Changing a nanobody against the Sulfitobacter litoralis nucleotidyltransferase domain

The target is a nucleotidyltransferase domain-containing protein from the bacterium Sulfitobacter litoralis, possibly one domain of a longer chain. Proteins of this family transfer a nucleotide onto another molecule. The binder is a nanobody, a single antibody domain that reads its target mainly through three loops, CDR1 to CDR3. Each chain is numbered straight through from its first residue, not by an antibody scheme.

Target sequence: MRDKPQKTKRIDLPSEVKDLVQLCKSEMQAVEVWLFGSRARGDHRPDSDYDLLAVVPDDAPEGIDTPMAAFELRRRSKAHADLLTGRMSEVVNACDVPDTLSYIVAHEGIRIDS

Starting nanobody: EVQLVESGGGLVQAGGSLRLSCAASGFTGIIDLATWYRQAPGKEREWVAAIYSDGSTYYADSVKGRFTISRDNSKNTVYLQMNSLKPEDTAVYYCNVVSVDGLNGIDFYWGQGTQVTVSS

The two are predicted to dock like this:
């Protein structure tokens, strides 16, 4: 049986998510910010959080990309987001390892920091 | 209006090859991510391969070394070259295109699918 005609969908990024992306770049020195999870796949529920990965240079200062730093930036932006962090080499080295964040991002991730 | 049209499917004997195309008509943006999925009857949709705007490619383990995803930006078209086909590759193949509008939003487009049938 032939499938139905294709669907198109647009997700407008909330201002608080845009703010969080900018904070990642300015305060965490992120060089990439990736969206992943249901919002990157387009199969999200309306109340789903935005799953974000901020990728920082390997030589970024210690403490800039900790879970506490990510939590604080999320709090300041008020975004309904889960912000995770990774160093560039760690992300690249794990992209073929199933059940890692890097694997998930490689399979569905979308750069939104441009 | 943007439409994705998949083509290139058909019936082929095991060991054969097919080249799928996914053409985006009415599209004026940049394809940030293009992905091929497939779905066999009675099974869940399976991720197959992806290509990013920077040329990076990723493959499911089941197709690595046999399938190659590529893109032609001048034609807004994405391809899946499928070699050494197996009966297990039998499925409807779907194209998904994602276009990011800076920090403003994300557009998702899906095609209708093209049938690939690999006989023994």
């Amino acid at each position: 049986m032939r499938d139905k005609p294709q669907k198109t969908k647009r997700i407008d990024l909330p201002s608080e998510v845009k703010d969080l992306v900018q904070l990642c770049k300015s305060e965490m020195q992120a060089v990439e910010v990736w969206l992943f999870g249901s919002r990157a796949r387009g199969d999200h529920r309306p109340d789903s959080d935005y799953d974000l990965l901020a990728v920082v240079p390997d030589d970024a200062p210690e403490g800039i990309d900790t879970p506490m730093a990510a939590f604080e930036l999320r709090r300041r932006s008020k975004a309904h987001a889960d912000l995770l962090t990774g160093r560039m080499s760690e992300v690249v080295n794990a992209c073929d390892v199933p059940d890692t964040l890097s694997y998930i991002v490689a399979h569905e991730g979308i750069r939104i920091d441009s | 209006e943007v439409q994705l049209v998949e083509s290139g499917g058909g019936l082929v004997q095991a060991g054969g090859s097919l080249r799928l195309s996914c053409a985006a008509s009415g599209f004026t943006g940049i394809i940030d991510l293009a992905t091929w999925y497939r779905q066999a009857p009675g099974k869940e949709r399976e991720w197959v391969a992806a290509i990013y705007s920077d040329g990076s490619t990723y493959y499911a383990d089941s197709v690595k070394g046999r399938f190659t995803i590529s893109r032609d930006n001048s034609k807004n078209t994405v391809y899946l070259q499928m070699n050494s086909l197996k009966p297990e590759d039998t499925a409807v193949y779907y194209c998904n295109v994602v276009s990011v509008d800076g920090l403003n939003g994300i557009d998702f487009y899906w095609g209708q699918g093209t049938q690939v049938t690999v006989s023994s």

The binding effects described here come from structure-based predictions, as do the structures themselves; nothing has been measured.

The site combines the target's N-terminal segment, rich in lysine and arginine, with its C-terminal tail, roughly Val105 to Ser114. Glu32 and Trp34 lie close by. In the starting model, CDR3 runs along the N-terminal segment, with backbone hydrogen bonds to Lys9, Ile11 and Leu13, while Asp101 and Asp107 form salt bridges with target Arg10. CDR2 covers the start of the tail. Each mutant below is compared with the parent, the best design so far.

The first mutant has phenylalanine in place of Tyr52 and of Tyr58, aspartate in place of Tyr59, and glutamate in place of Asp107. In CDR2, Tyr52 packs against target Trp34 and Gly109 and its side chain hydrogen-bonds to the backbone of Val105 and Gly109; Tyr58 packs on Ala106, and Tyr59 only grazes His107. In CDR3, Asp107 pairs with Arg10. With these four mutations, the overall complex is predicted to be far more loosely bound, and the parent stays. The mutant has no reliable modelled placement, so its contacts can't be read. One possible factor is that phenylalanine lacks the hydroxyl Tyr52 needs for its hydrogen bonds.

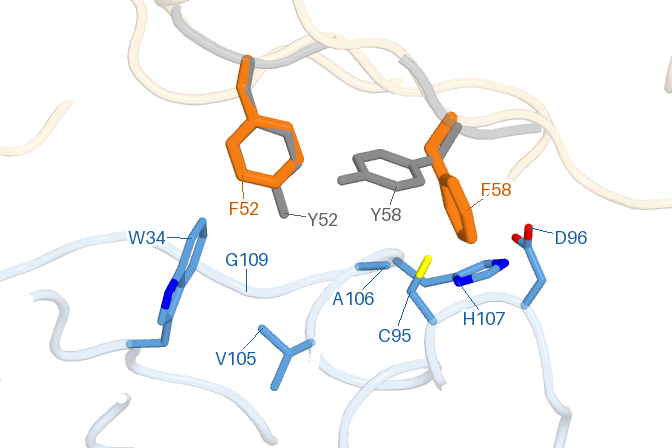
Phenylalanine in place of Tyr52 and Tyr58 (orange; old side chains gray), laid onto the earlier design's pose near target Trp34, Val105, Ala106 and Gly109 (blue). Dashes in these pictures mark polar contacts in a single prediction; some don't hold up in repeat predictions, and the text doesn't count them.

The next mutant has lysine in place of Leu33, in CDR1, where the leucine lightly touches target Glu108, Gly109 and Ile110. This single mutation likely makes the nanobody a tighter binder than the parent, and it is carried forward. The lysine side chain hydrogen-bonds to the backbone of Gly109, something leucine cannot do, which probably helps. Elsewhere, Trp47 loses its hydrogen bond to the backbone of His107.

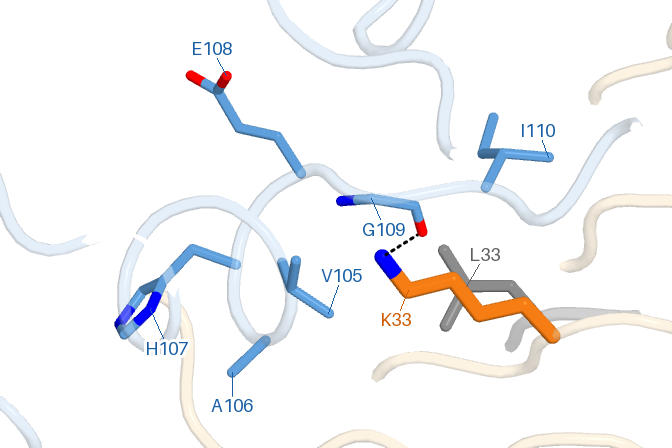
Lysine in place of Leu33, with target Val105, Ala106, His107, Glu108, Gly109 and Ile110.

Now tyrosine replaces both Lys33 and Leu103. Lys33 holds the backbone of Gly109, and Leu103, in CDR3, packs against target Lys18. If you make this pair of mutations, binding to the target is predicted to go down sharply, so the parent is kept. No dependable pose emerges. Swapping a flexible, charged chain for an aromatic ring at position 33 may contribute, but the two mutations aren't separated.

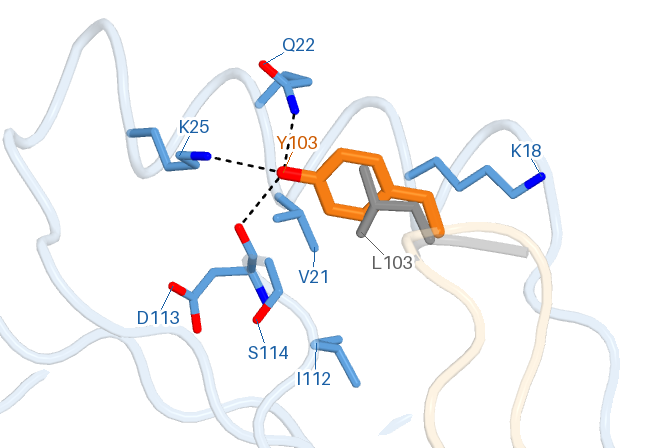
Tyrosine in place of Leu103, with target Lys18, Val21, Gln22, Lys25 and Ile112.

Four mutations follow: lysine in place of Tyr52, methionine in place of Ser56, leucine in place of Tyr59 and glycine in place of Asn104. Tyr52 has the contacts described above; Ser56 and Tyr59 have no steady contact; Asn104 shares a backbone hydrogen bond with Leu13 and reaches Lys18 with its side chain. It is binding to the target that is assessed for this mutant, and it is predicted to bind more strongly than the parent, so it becomes the parent. Lys52 gives up the packing but keeps hydrogen bonds to the backbone of Val105 and Gly109, and Gly104 keeps its backbone bond. The contacts don't show which mutation accounts for the gain.

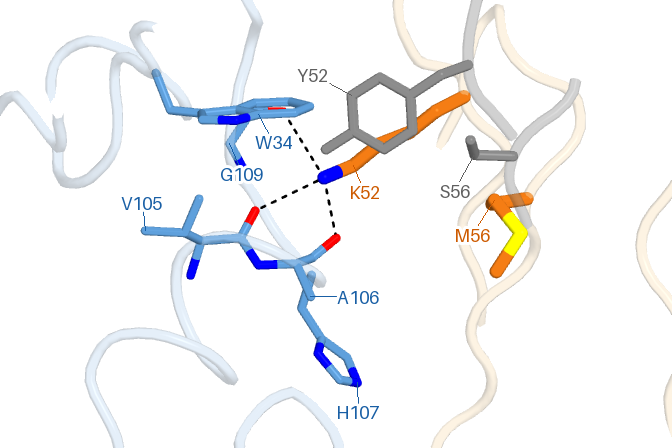
Lysine in place of Tyr52 and methionine in place of Ser56, with target Trp34, Val105, Ala106, His107 and Gly109.

The next four all fall in CDR3: threonine in place of Val98, tyrosine in place of Gly104, valine in place of Ile106 and asparagine in place of Asp107. Val98 packs on target Ile110, Ile106 on Ile11 and Leu13, and Asp107 pairs with Arg10. This mutant is predicted to be a weaker binder than the parent, which stays. Tyr104 gains packing on Lys18 and the backbone pairing survives, but Asn107 offers Arg10 only a hydrogen bond. Losing that negative charge is a likely part of the cost.

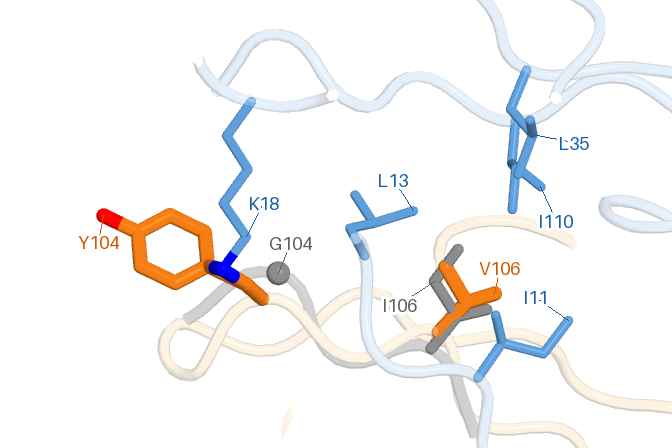
Valine in place of Ile106 and tyrosine in place of Gly104, with target Ile11, Leu13, Lys18, Leu35 and Ile110.

Isoleucine then replaces both Leu103 and Phe108. Leu103 makes a backbone hydrogen bond to Lys18; Phe108 pairs with the backbone of Lys9 and spreads its ring over Lys9, Ile11, Ala40, Gly42 and Ile110. The likely effect of these two mutations is that binding gets weaker, and the parent is unchanged. Both backbone bonds persist, but the pose shifts and Ile108 loses the packing its predecessor had. The smaller, non-aromatic side chain probably covers this patch less well.

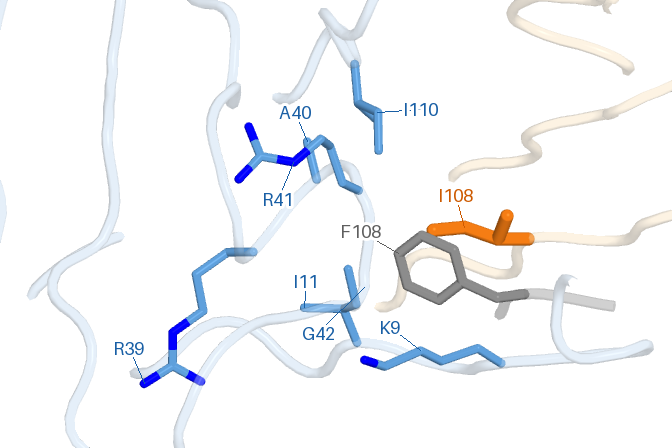
Isoleucine in place of Phe108, with target Lys9, Ile11, Ala40, Gly42 and Ile110.

Next, glutamate takes the place of Val100, and tyrosine that of Asp107. Val100 brushes target Ile110 and Arg111, while Asp107 forms its salt bridge with Arg10. With these mutations, the overall complex seems far more loosely bound in the prediction, and the parent remains. Tyr107 still packs on Arg10 and hydrogen-bonds to it, but the neighbouring Asp101 loses its own salt bridge with Arg10. The arginine is left without either acidic partner, a plausible reason for the drop.

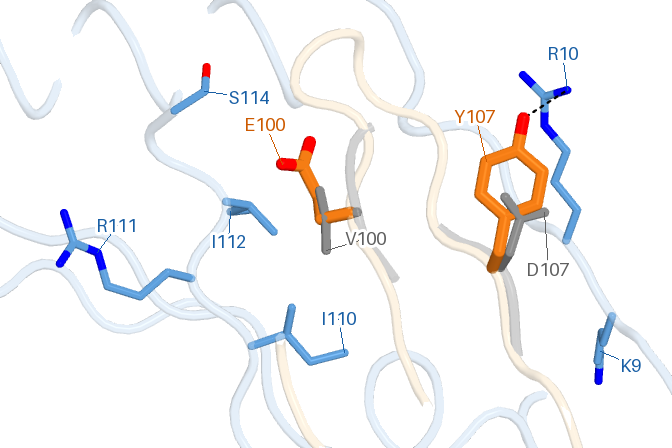
Tyrosine in place of Asp107 and glutamate in place of Val100, with target Lys9, Arg10, Ile110, Arg111 and Ile112.

Valine in place of Ile106 returns, now with phenylalanine in place of Tyr109, a CDR3 residue that packs on target Thr8. The pair likely makes the nanobody a looser binder than the parent, which is retained. Yet the modelled contacts hardly change: Val106 keeps its backbone bond to Ile11 and packs on Ile11, Leu13 and Ile110, and Phe109 still packs on Thr8. The contacts don't explain this result.

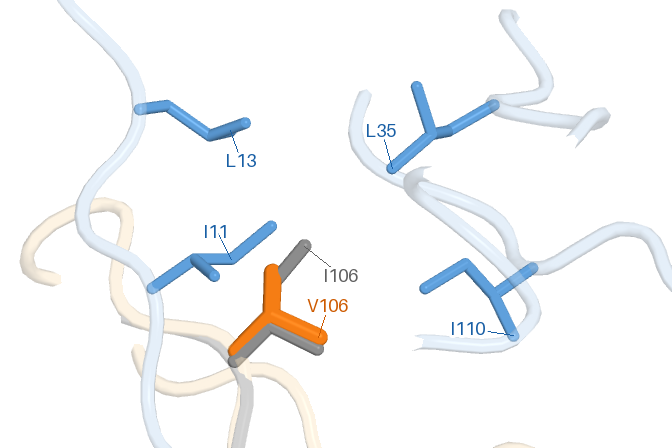
Valine in place of Ile106, with target Ile11, Leu13, Leu35 and Ile110.

The same valine is then combined with proline in place of Asp107, the residue paired with Arg10. If you make these two mutations, binding is predicted to fall a long way, and the parent stands. The model gives no trustworthy placement. Proline has no charge to offer Arg10 and also stiffens the chain, either of which could hurt here.

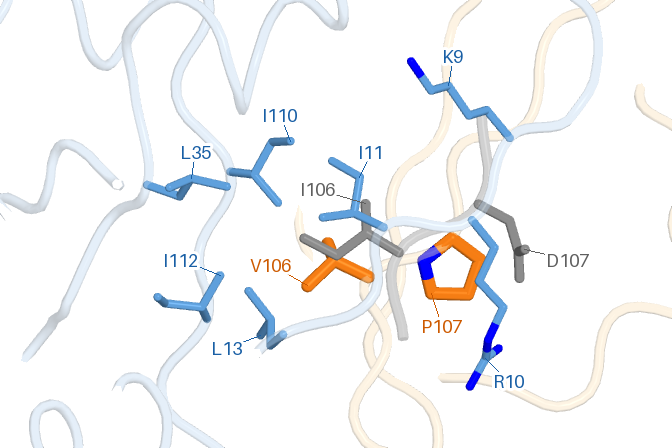
Valine in place of Ile106 and proline in place of Asp107, with target Lys9, Arg10, Ile11, Leu13 and Ile110.

Another set of four has tyrosine in place of Lys52, isoleucine in place of Val98, glutamate in place of Asp101 and glutamine in place of Phe108. The parent residues hold, in turn, the backbone of Val105 and Gly109, the side of Ile110, the charge of Arg10, and the patch around Lys9 and Ile110. Assessed for binding to the target, this mutant is predicted to bind far less strongly than the parent, which is kept. Its pose is too uncertain to interpret. Putting a polar chain where Phe108's ring packs is one likely problem among four mutations.

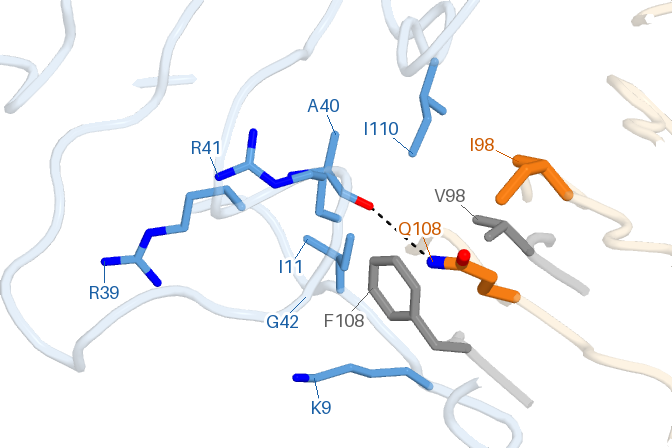
Glutamine in place of Phe108 and isoleucine in place of Val98, with target Lys9, Ile11, Ala40, Gly42 and Ile110.

Serine in place of Tyr58 is paired with aspartate in place of Gly105. Tyr58 packs on Ala106; Gly105, in CDR3, skims Arg10, Ile11 and Asp12. The double mutant is predicted to be a weaker binder than the parent, which stays in place. Asp105 does gain salt bridges with Arg10 and Lys18, but it also sits close to the like charge of target Asp12. Meanwhile Ser58 barely reaches Ala106, and Gly104 loses its backbone bond to Leu13. The new salt bridges probably don't repay these costs.

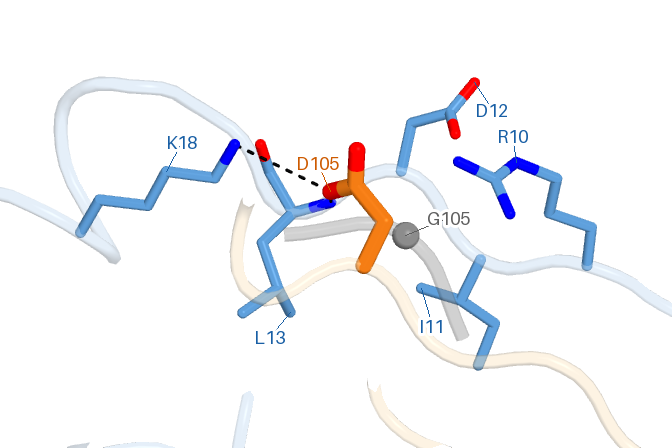
Aspartate in place of Gly105, with target Arg10, Ile11, Asp12, Leu13 and Lys18.

The next mutant carries asparagine in place of Val98 and tryptophan in place of Phe108. Val98 packs on Ile110, and Phe108 covers the patch from Lys9 to Ile110. The likely effect of this pair is that binding gets stronger, and the mutant becomes the parent. The pose shifts: Asn98 packs on Ile110 and Arg111 and its side chain hydrogen-bonds to the backbone of Arg111, while Trp108 keeps the backbone pairing with Lys9 but packs only on Lys9 and Ile110. Asparagine's ability to hydrogen-bond, which valine lacks, may help, though the two mutations come together.

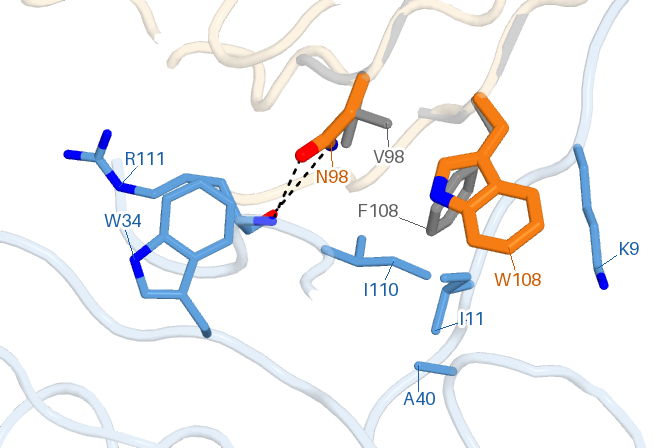
Tryptophan in place of Phe108 and asparagine in place of Val98, with the old binder laid onto the new pose, near target Lys9, Ile11, Trp34, Ile110 and Arg111.

Four mutations now act on this parent: arginine in place of Lys52, asparagine in place of Tyr58, valine in place of Asn98 and phenylalanine in place of Trp108. In the shifted pose, Lys52 forms a salt bridge with Glu32 and packs on Trp34, while Tyr58 hydrogen-bonds to the backbone of Val91 and packs on Val91, Cys95, Val105 and Ala106. With all four mutations, the complex is predicted to be far more loosely bound, and the parent stays. Phe108 regains its broad packing, but Arg52 loses the salt bridge, Asn58 touches only Ala106 and His107, and Val98 loses the bond to Arg111. Wider packing at 108 evidently doesn't offset the other changes in the model.

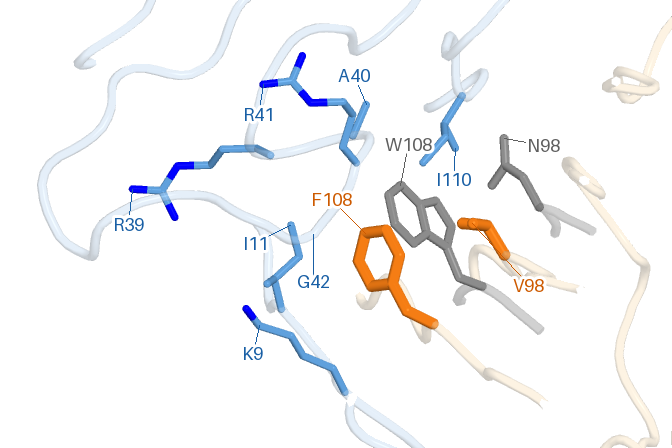
Phenylalanine in place of Trp108 and valine in place of Asn98, with target Lys9, Ile11, Ala40, Gly42 and Ile110.

Tyrosine again replaces Lys33, this time with tyrosine in place of Leu59. Lys33 now packs on Trp34 and Ala106 and hydrogen-bonds to the backbone of Val105, Ala106 and Gly109; Leu59 merely grazes Cys95 and Asp96. These mutations likely make the nanobody a much looser binder than the parent, which is retained. There is no firm pose to examine. Losing lysine's several polar contacts is a reasonable suspect.

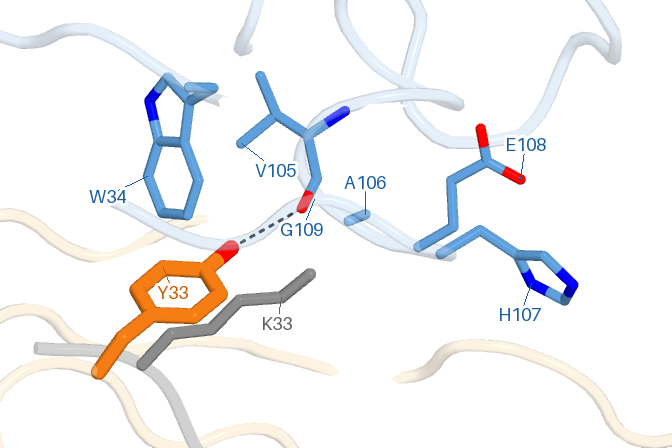
Tyrosine in place of Lys33, with target Trp34, Val105, Ala106, Glu108 and Gly109.

Next come threonine in place of Asp54 and alanine in place of Asp101. Asp54, in CDR2, lies near the like charge of target Glu32, whereas Asp101 forms a salt bridge with Arg10. If you make both mutations, binding is predicted to go down steeply, and the parent is unchanged. The mutant's placement is unresolved. Alanine cannot pair with Arg10, and any relief from removing Asp54's charge doesn't make up the difference.

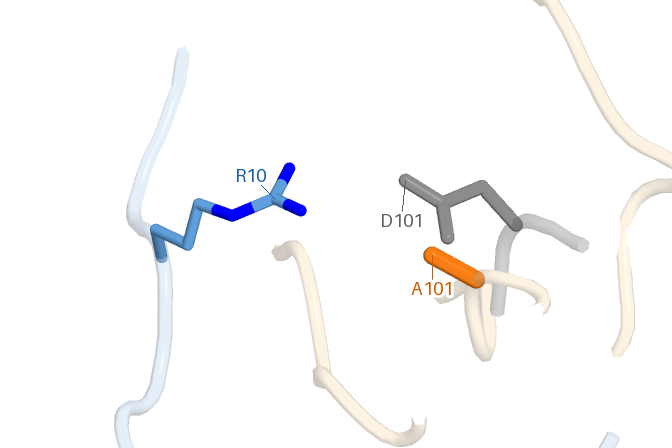
Alanine in place of Asp101, laid onto the earlier design's pose, with target Arg10.

Arginine in place of Lys52 and valine in place of Asn98 are then tried without the other two mutations of the earlier foursome. Lys52 pairs with Glu32, and Asn98 holds the backbone of Arg111. Assessed for binding to the target, this mutant is predicted to bind less strongly than the parent, which stays. Arg52 keeps the salt bridge and the packing on Trp34 but comes close to target Arg111, a like charge, and Val98 drops the hydrogen bond. Either could contribute. The predicted loss is smaller than when positions 58 and 108 change as well.

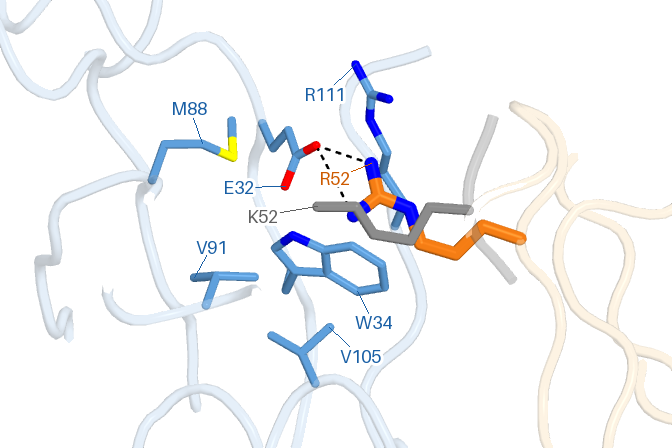
Arginine in place of Lys52, with target Glu32, Trp34, Val91, Val105 and Arg111.

Another mutant has histidine in place of Lys52, phenylalanine in place of Tyr58, glutamate in place of Asp101 and glutamate in place of Ile106. Ile106 shares backbone bonds with Ile11 and packs on Ile11, Leu13 and Ile112; the other three have the contacts already given. This mutant is predicted to be a much weaker binder than the parent, which is kept. No clear pose is found. A charged glutamate among those greasy target side chains is a likely contributor.

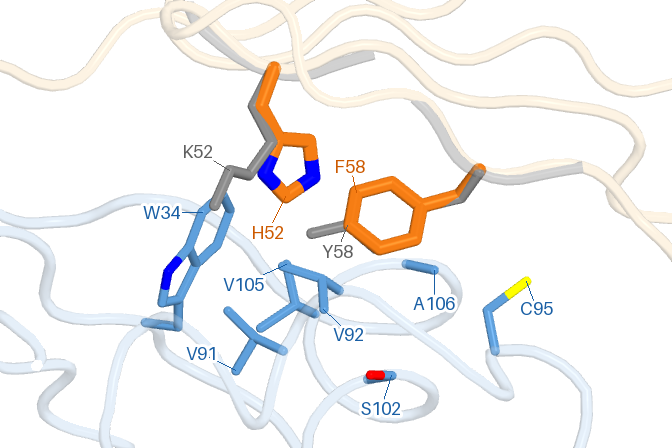
Phenylalanine in place of Tyr58 and histidine in place of Lys52, laid onto the earlier design's pose, with target Trp34, Val91, Cys95, Val105 and Ala106.

Leucine in place of Ala50, glutamate in place of Gly105, serine in place of Asp107 and serine in place of Tyr109 come next. Ala50 and Gly105 lightly touch Ala106 and Arg10, Asp107 pairs with Arg10, and Tyr109 packs on Thr8. The likely effect of the set is that binding gets much weaker, and the parent remains. The model offers no settled pose. Serine supplies neither the charge lost at 107 nor the ring lost at 109.

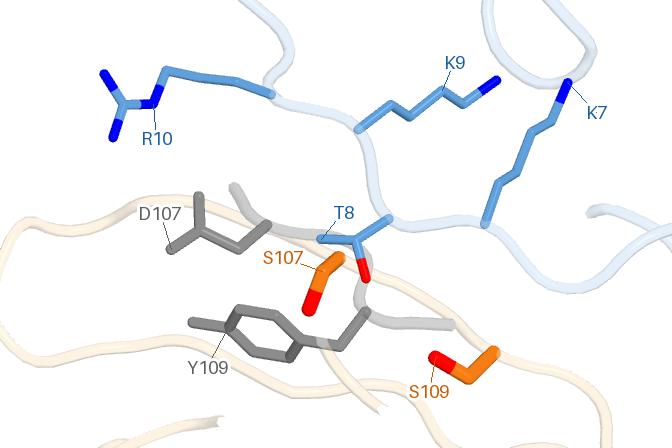
Serine in place of Asp107 and of Tyr109, with target Lys7, Thr8, Lys9 and Arg10.

Serine in place of Tyr58 is tried again, with lysine in place of Leu59. Tyr58 sits on Val91, Cys95, Val105 and Ala106, and Leu59 just meets Cys95 and Asp96. With both mutations, the overall complex seems far more loosely bound in the prediction, and the parent holds. Here too the pose can't be trusted. Small serine cannot replace tyrosine's broad packing, which probably matters more than the light contact at 59.

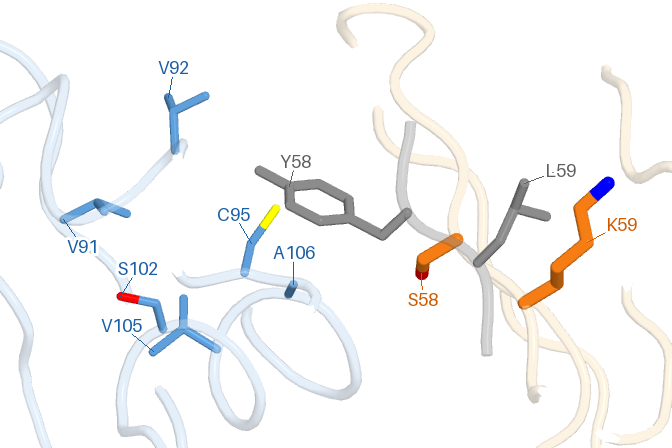
Serine in place of Tyr58 and lysine in place of Leu59, with target Val91, Val92, Cys95, Val105 and Ala106.

The overall best is therefore the mutant that introduced Asn98 and Trp108, on top of Lys33, Lys52, Met56, Leu59 and Gly104. It is predicted to bind far more strongly than the starting nanobody.

Final nanobody: EVQLVESGGGLVQAGGSLRLSCAASGFTGIIDKATWYRQAPGKEREWVAAIKSDGMTYLADSVKGRFTISRDNSKNTVYLQMNSLKPEDTAVYYCNVNSVDGLGGIDWYWGQGTQVTVSS

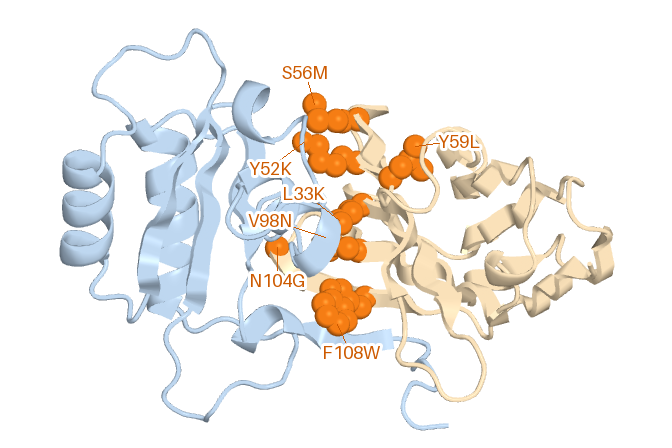
The whole final complex, with the target pale blue, the binder pale orange and the side chains that differ from the start shown as orange spheres.

What the predictions favor for this target is a binder that reads both the basic N-terminal segment and the backbone of the C-terminal tail. The clearest single lesson is at position 33, where lysine alone improves on leucine; tyrosine does badly there twice, though always with a partner. At 52, lysine also looks best, able to reach the tail's backbone or Glu32, while phenylalanine, tyrosine, arginine and histidine all appear in losing sets. Position 58 seems to want tyrosine, for both its ring and its hydroxyl.

In CDR3, Asp101 and Asp107 are best left as aspartates facing Arg10. Even glutamate appears only in losing sets, so charge alone may not be enough. Position 106 favors isoleucine against Ile11 and Leu13, 108 an aromatic ring, with tryptophan ahead, and 109 tyrosine. Asparagine at 98 suits the backbone of Arg111, and glycine at 104 and 105 is the safer choice. Most of these mutations were tested in company, so the lessons outside position 33 are tentative. The things to avoid are stripping the acids that face Arg10, shrinking the large side chains at 58 and 108, putting charge into the greasy contact at 106, and adding acid near Asp12.